# Side-chain swaps in a minibinder against 6,7-dimethyl-8-ribityllumazine synthase

The target is 6,7-dimethyl-8-ribityllumazine synthase.

Target sequence: MATERIGIVATRFHPEIMDPMLEEALAKAKELGVTVTKVCRVPGSFDLPLLAQQLLRREDVDGVVTLGALVTGETDHDQLIAYAAAEALTRLSLEYKKPVTLGITGPQQTYEQAVARIPRAGEIVESCVHMIRELRDL

Starting binder: SDSEPFEPDSLEDWDLIVDGRQLFKNILLKKIAENGVEEAPEEAARRLLSVREVFEALKRKFPGVPDSKLRRLARFIFRRFVGPGADDDQ

Here is the predicted structure of the unmutated complex.
Amino acid sequence: MATERIGIVATRFHPEIMDPMLEEALAKAKELGVTVTKVCRVPGSFDLPLLAQQLLRREDVDGVVTLGALVTGETDHDQLIAYAAAEALTRLSLEYKKPVTLGITGPQQTYEQAVARIPRAGEIVESCVHMIRELRDL
Amino acid sequence: SDSEPFEPDSLEDWDLIVDGRQLFKNILLKKIAENGVEEAPEEAARRLLSVREVFEALKRKFPGVPDSKLRRLARFIFRRFVGPGADDDQ
Repeated sequence: MATERIGIVATRFHPEIMDPMLEEALAKAKELGVTVTKVCRVPGSFDLPLLAQQLLRREDVDGVVTLGALVTGETDHDQLIAYAAAEALTRLSLEYKKPVTLGITGPQQTYEQAVARIPRAGEIVESCVHMIRELRDL
Repeated sequence: SDSEPFEPDSLEDWDLIVDGRQLFKNILLKKIAENGVEEAPEEAARRLLSVREVFEALKRKFPGVPDSKLRRLARFIFRRFVGPGADDDQ
């Protein structure tokens, strides 16, 4: 079993997209042999930073995977949410000196495009694990 | 023109922002870890990283995207992180 330990924060909104995205992430973690210490669910992408911070504080979490989806036509605020969440997650990663992967898809995607992007969750987990390994090898 | 702001107008442009921001973060995270940085991340970015460095990394990651677009993207990512008082000479 690999020694990397990750936390995952996934939104609930759009469960037909987000539940399979979480399943893809968990399947990739299992494939890589890494421990998923904690899974947190939050209502939407604007809520991701608060729970990511809680996971980053844990000594048994080496990196955090965040998952969300922003679909066109839901609100005029989806671009604002994308900018705000990505900026907050970036700052948290750098503050805690642990990888935080930006697994929010969209904005400006249709529902069908969001479904097509479900497999990116696996790539996001791989990226997180890769960065944990790179930081350890410094 | 590479002097224009980067304004996303498609899903592909948003993909570039997300992937580019992730690349920026990963580069800076490694530099912070390597240098034992204690200042705020914005200050570390100004000291340890440049728009040109971000552009060169984007170019390696996205070889099919025009250079002028990647320069605008690099500037957009860097300025959004460092703040409105940031000037980059390159």

Every structure and every effect on binding described here comes from computation, not experiment.

## Arginine in place of Leu29

Leu29, in the binder's first helix, nestles among target Leu94, Lys97, Pro99 and Leu135. Introducing arginine sharply lowers predicted affinity relative to the starting design, which remains the incumbent. No reliable complex emerges, probably because a long, charged side chain suits this largely nonpolar pocket poorly.

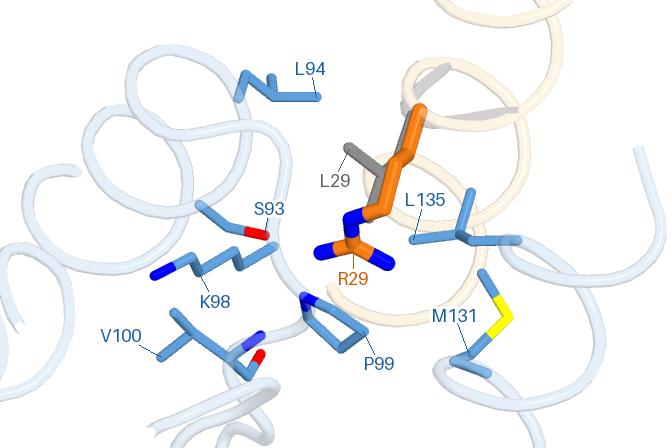
Arg29 (orange) is overlaid on the earlier pose with Leu29 (gray), near target Leu94, Pro99 and Leu135 (blue). Only one of the repeated predictions is pictured each time, with dashes for its possible hydrogen bonds; some don't hold up in repeat predictions, and the text doesn't count them.

## Isoleucine in place of Val18, asparagine in place of Leu29

Binder Val18 grazes target Leu102 and Ile104, while binder Leu29 fills its pocket. Relative to the incumbent, the pair seems to strongly disfavor complex formation. The binder cannot be placed with confidence. Polar asparagine in the pocket is a plausible cause, though this design cannot separate the swaps.

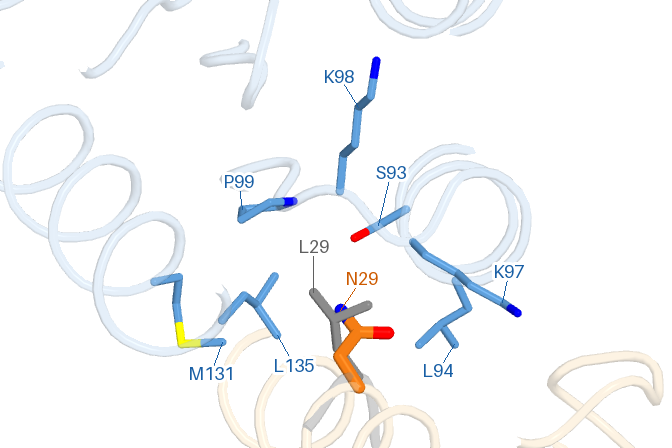
Asn29 is overlaid on the earlier pose, near target Leu94, Pro99 and Leu135.

## Serine in place of Pro8, aspartate in place of Leu29

Binder Pro8, in a loop, lightly touches target Tyr83 and Gln108; binder Leu29 is the pocket residue again. These swaps give a predicted affinity that is severely compromised. The pose is uncertain, and burying a carboxylate is likely costly, whatever serine contributes.

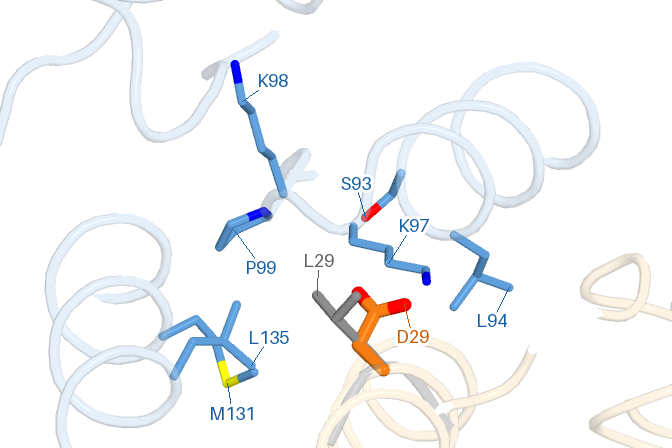
Asp29 is overlaid on the earlier pose, near target Leu94, Lys97 and Leu135.

## Histidine in place of Leu11

Leu11, early in the binder's first helix, rests against target Gln108, Gln109, Gln113 and Arg117. With histidine in place, the binder is predicted to underperform the incumbent. His11 only skims the site, and binder Trp14 loses contact with target Ala82. Leucine's branches may fit against these long polar side chains better than a flat ring does.

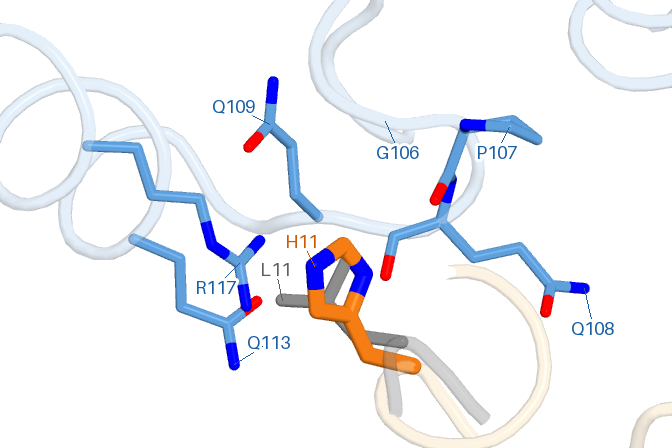
His11 replaces leucine beside target Gln108, Gln109, Gln113 and Arg117.

## Isoleucine in place of Val18

Binder Val18 makes only glancing contact with target Leu102 and Ile104. Judged against the incumbent, isoleucine alone confers improved predicted binding and is carried forward. Ile18 sits firmly against Leu102, suggesting that its extra carbon fills a nonpolar gap. Target Tyr83 also gains contact with binder Ile17 and loses it with binder Arg80. This points to Asn29 as the liability in the earlier pairing.

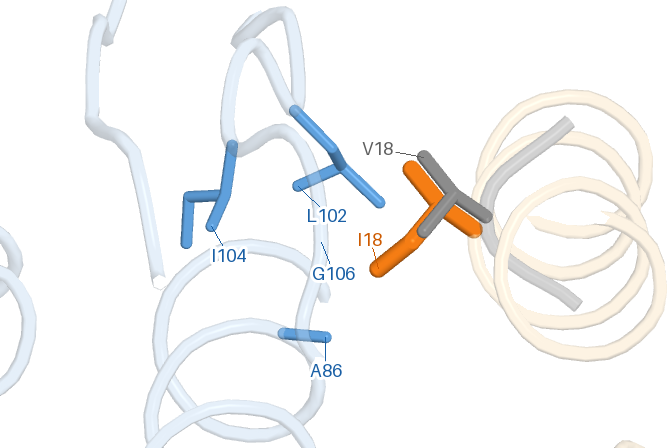
Ile18 replaces valine near target Leu102 and Ile104.

## Asparagine in place of Asp15, valine in place of Ile18

Binder Asp15 forms salt bridges with target Arg117 and Arg120, and binder Ile18 meets target Leu102. In the model, this variant performs far worse than the incumbent. It has no dependable pose. Because the starting design docks with Val18, the lost charge at position 15 is the likelier cause.

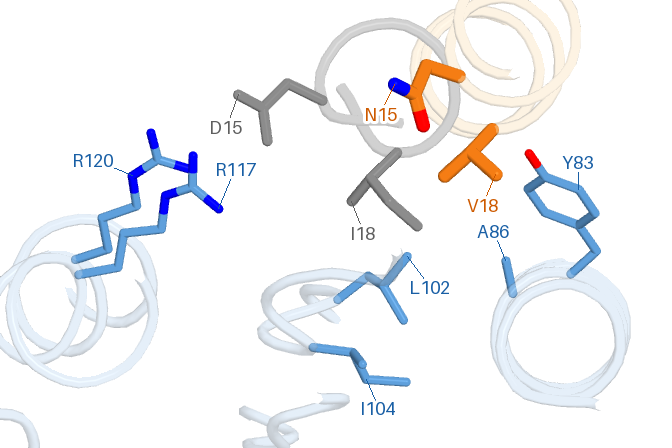
Asn15 and Val18 are shown with target Arg117, Arg120, Leu102 and Ile104.

## Threonine in place of Ile32, glutamate in place of Phe81

Binder Ile32 lies against target Leu94 and Lys97, while Phe81, in the binder's fourth helix, covers target Thr90, Arg91 and Leu94. Introducing both swaps greatly lowers predicted affinity. No clear docking arrangement remains. Both strip nonpolar surface from around Leu94, and either could be responsible.

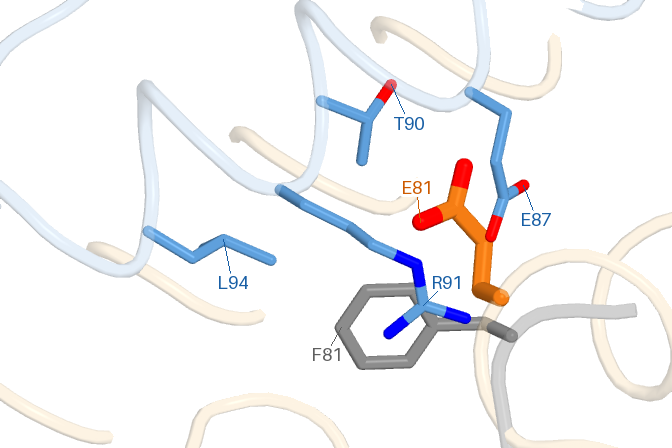
Glu81 is overlaid on the earlier pose, near target Thr90, Arg91 and Leu94.

## Asparagine in place of Asp19, serine in place of Asn26

Binder Asp19 pairs with target Arg120, and binder Asn26 touches target Met131. Relative to the incumbent, these swaps seem to heavily disfavor complex formation. The complex is not confidently modelled. Losing the salt bridge, shortening the side chain beside Met131, or both could explain this.

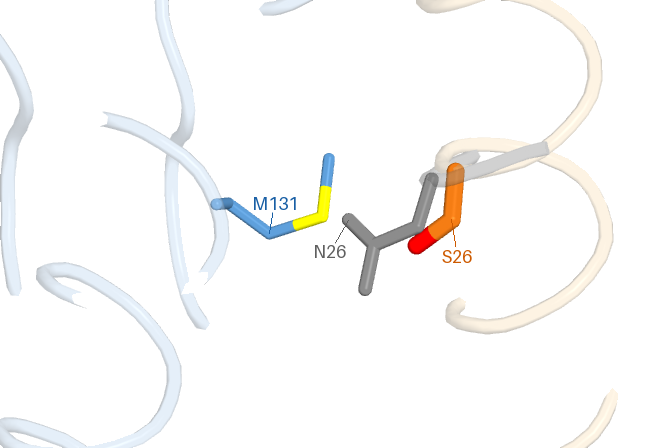
Ser26 replaces asparagine beside target Met131.

## Asparagine in place of Asp9, isoleucine in place of Phe24

Binder Asp9, in a loop, brushes target Gln108; binder Phe24, in the first helix, has no consistent target contact. Together the swaps give a predicted affinity that is improved, and both join the incumbent. Asn9 still only brushes Gln108, and Ile24 makes no lasting contact. Small gains and losses occur elsewhere, including binder Arg21 meeting target Ala86 and binder Ile17 loosening from target Tyr83. The contacts do not explain the improvement.

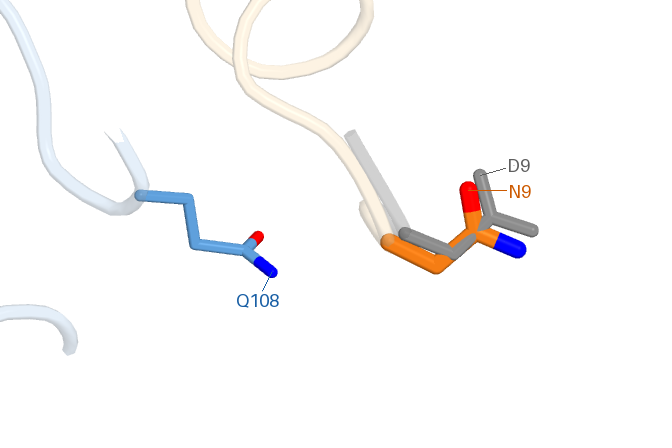
Asn9 replaces aspartate near target Gln108.

## Leucine in place of Ile17, asparagine in place of Gln22

Binder Ile17 now grazes target Tyr83. Binder Gln22 lies against target Thr101 and Leu102 and hydrogen-bonds to the Leu102 backbone. With both swaps in place, the binder is predicted to match the incumbent, so neither is kept. Leu17 also just grazes Tyr83, while Asn22 gives up Thr101 but preserves the hydrogen bond, which may be what matters.

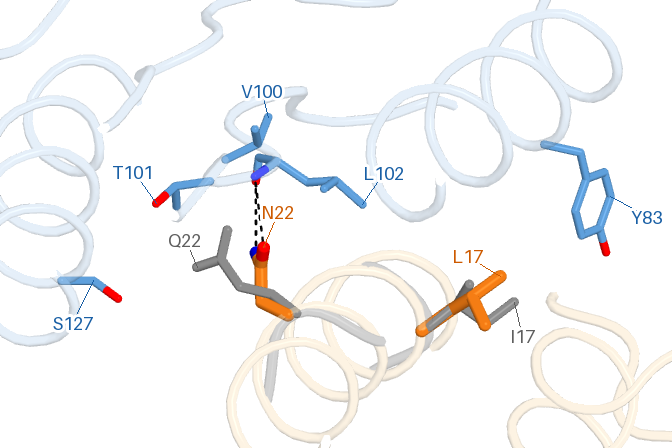
Leu17 and Asn22 are shown with target Tyr83, Thr101 and Leu102.

## Asparagine in place of Gln22

Here only binder Gln22, the partner of target Thr101 and Leu102, changes. Judged against the incumbent, asparagine confers essentially no change in predicted binding and is not adopted. It retains the Leu102 contact and backbone hydrogen bond, while binder Arg21 gains hydrogen bonds to target Thr90 and the Ala86 backbone. Either amide length apparently serves.

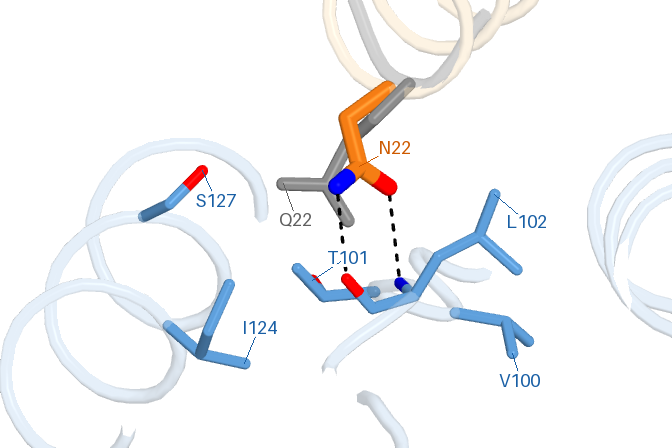
Asn22 replaces glutamine beside target Thr101 and Leu102.

## Leucine in place of Ile17, lysine in place of Arg21

Binder Ile17 sits at the edge of target Tyr83, and binder Arg21 touches target Ala86 and forms a salt bridge with target Glu87. This variant is computed to perform better than the incumbent and replaces it. Lys21 keeps the salt bridge and lies along target Ala86, Glu87, Thr90 and Leu102, while binder Leu17 and Pro8 settle against Tyr83. The slimmer lysine may fit this surface more closely, but it is never tried without Leu17.

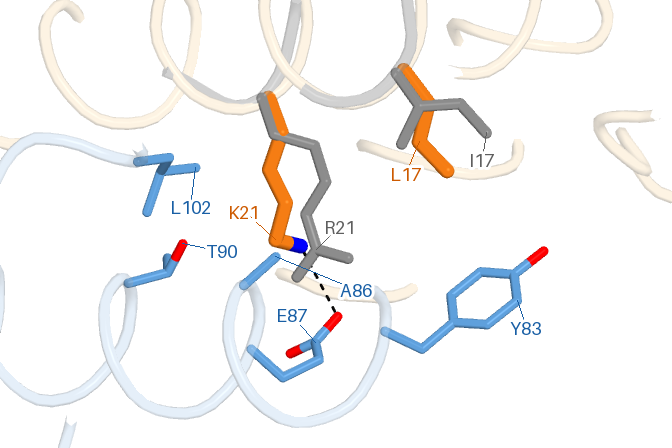
Leu17 and Lys21 are shown with target Tyr83, Ala86, Glu87, Thr90 and Leu102.

## Glutamine in place of Leu29, arginine in place of Phe81

Binder Leu29 and Phe81 both contact target Leu94, with Phe81 also covering target Thr90. Introducing the two swaps steeply lowers predicted affinity. No trustworthy pose results. Glutamine fits the pattern of poorly tolerated polar residues at position 29, although Arg81 may contribute.

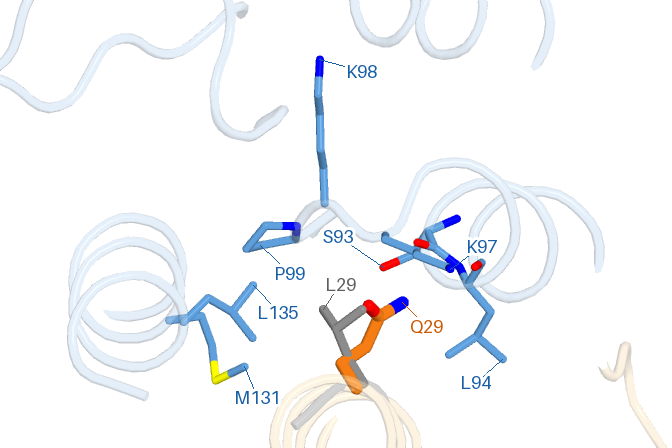
Gln29 is overlaid on the earlier pose, near target Leu94, Pro99 and Leu135.

## Asparagine in place of Gln22, isoleucine in place of Glu34

Binder Gln22 hydrogen-bonds to the target Leu102 backbone, and binder Glu34 leans on target Leu138. Relative to the incumbent, the pair seems to leave complex formation unaffected and is not kept. Both interactions survive, though binder Leu17 loosens from target Tyr83. The Leu138 contact apparently needs no charge.

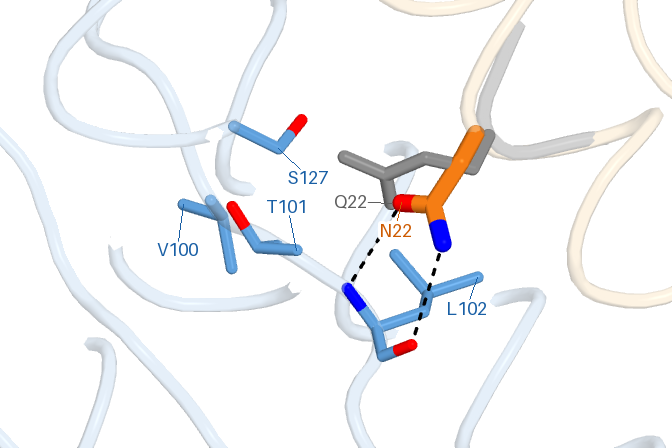
Asn22 is shown with target Val100, Thr101 and Leu102.

## Phenylalanine in place of Leu29

Binder Leu29 still occupies the pocket of target Leu94, Lys97, Pro99 and Leu135. Phenylalanine gives a predicted affinity that is badly compromised. The ring keeps those contacts and adds target Lys98, but binder Lys21 and Lys25 lose target Leu102, and binder Ile32 loses Lys97. Its bulk probably props the helix away from the target, so being nonpolar is not enough.

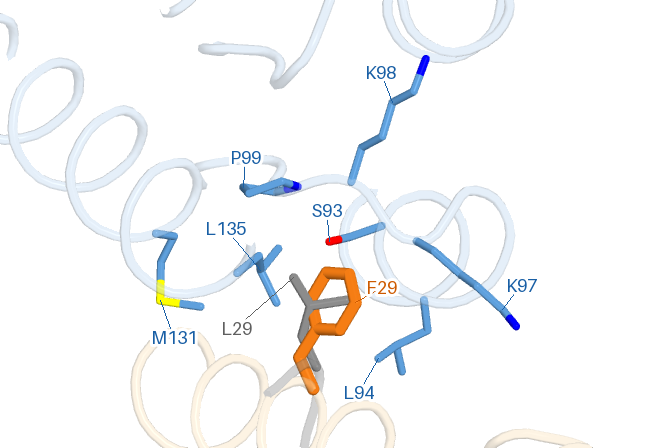
Phe29 replaces leucine among target Leu94, Lys97, Lys98, Pro99 and Leu135.

## Glutamine in place of Glu42, histidine in place of Phe81

Glu42, in the binder's second helix, forms a salt bridge with target Arg91, and binder Phe81 rests on target Thr90 and Leu94. With both swaps in place, the binder is predicted to match the incumbent, which stays. Gln42 has no stable target contact, His81 touches only lightly, and binder Lys21 loses some packing. These losses cost surprisingly little, suggesting that this flank is secondary.

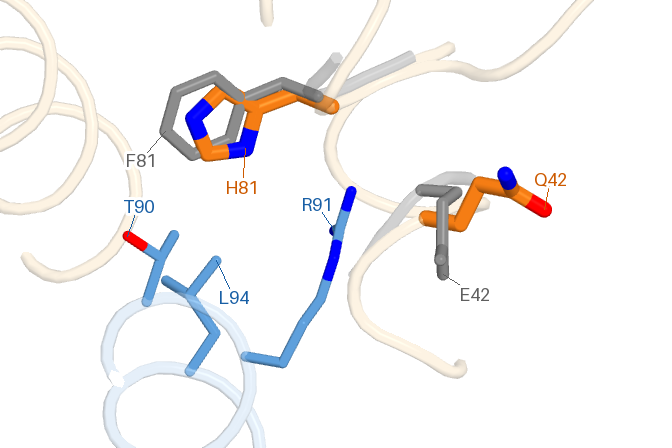
Gln42 and His81 are shown with target Thr90, Arg91 and Leu94.

## Glycine in place of Asp19, aspartate in place of Glu34

Binder Asp19 pairs with target Arg120, and binder Glu34 reaches target Leu138. Judged against the incumbent, the swaps confer greatly diminished predicted binding. The binder's placement is uncertain. Glycine removes the salt bridge and may weaken the helix, but the shorter Asp34 cannot be excluded as a cause.

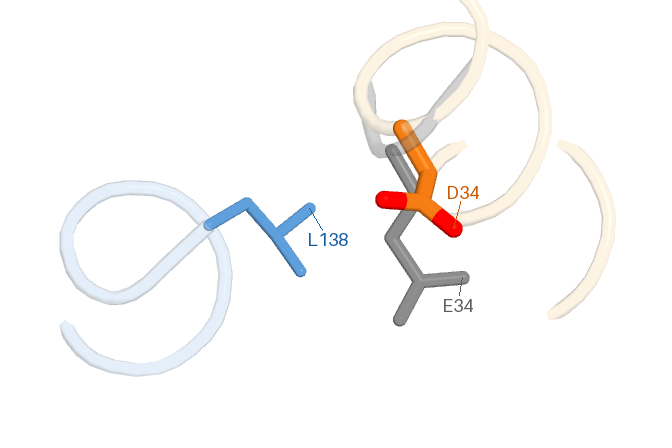
Asp34 replaces glutamate near target Leu138.

## Lysine in place of Leu17, aspartate in place of Ile18

Binder Leu17 and Ile18 lie against target Tyr83 and Leu102, respectively. In the model, this variant performs far worse than the incumbent. No convincing complex forms, plausibly because charged groups now face a hydrophobic patch.

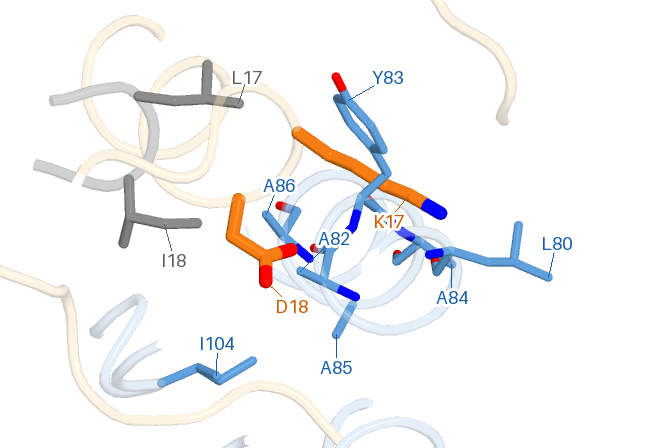
Lys17 and Asp18 are overlaid on the earlier pose, near target Tyr83, Ala86 and Ile104.

## The final design

The best design carries Asn9, Leu17, Ile18, Lys21 and Ile24. It is predicted to bind far better than the starting design, with a confidently modelled interface.

Final binder: SDSEPFEPNSLEDWDLLIDGKQLIKNILLKKIAENGVEEAPEEAARRLLSVREVFEALKRKFPGVPDSKLRRLARFIFRRFVGPGADDDQ

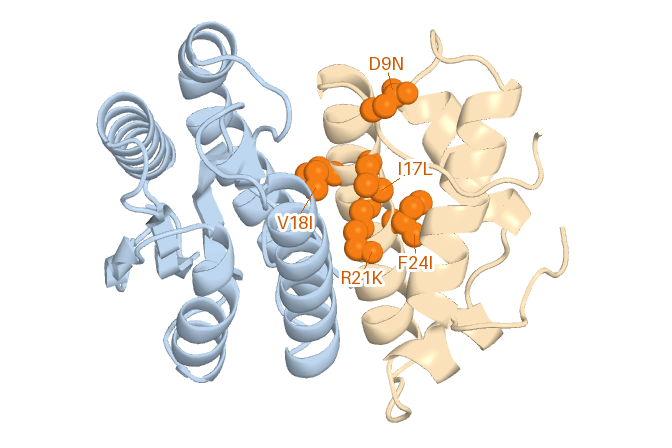
The final complex shows the target in pale blue, the binder in pale orange and the changed side chains as orange spheres.

## What the predictions favor

The binder's first helix carries most of the interface. The predictions favor leucine at binder position 29, in the pocket beside target Leu94, Pro99 and Leu135; every design with a charged, polar or aromatic residue there fares much worse. They prefer leucine to histidine at 11, and isoleucine to valine at 18, against target Leu102. Leucine at 17, facing target Tyr83, does well together with lysine at 21, facing target Glu87. Binder Trp14 and Lys25 also make broad contacts but are untested.

Aspartates at binder positions 15 and 19 appear worth keeping opposite target Arg117 and Arg120, although the evidence comes from paired swaps. Either glutamine or asparagine at 22 can hydrogen-bond to the target Leu102 backbone. Binder positions 34, 42 and 81 tolerate isoleucine, glutamine and histidine, respectively. Overall, the predictions argue against charging the nonpolar contacts, neutralizing the aspartates that face the target's arginines, or overfilling the pocket around binder Leu29.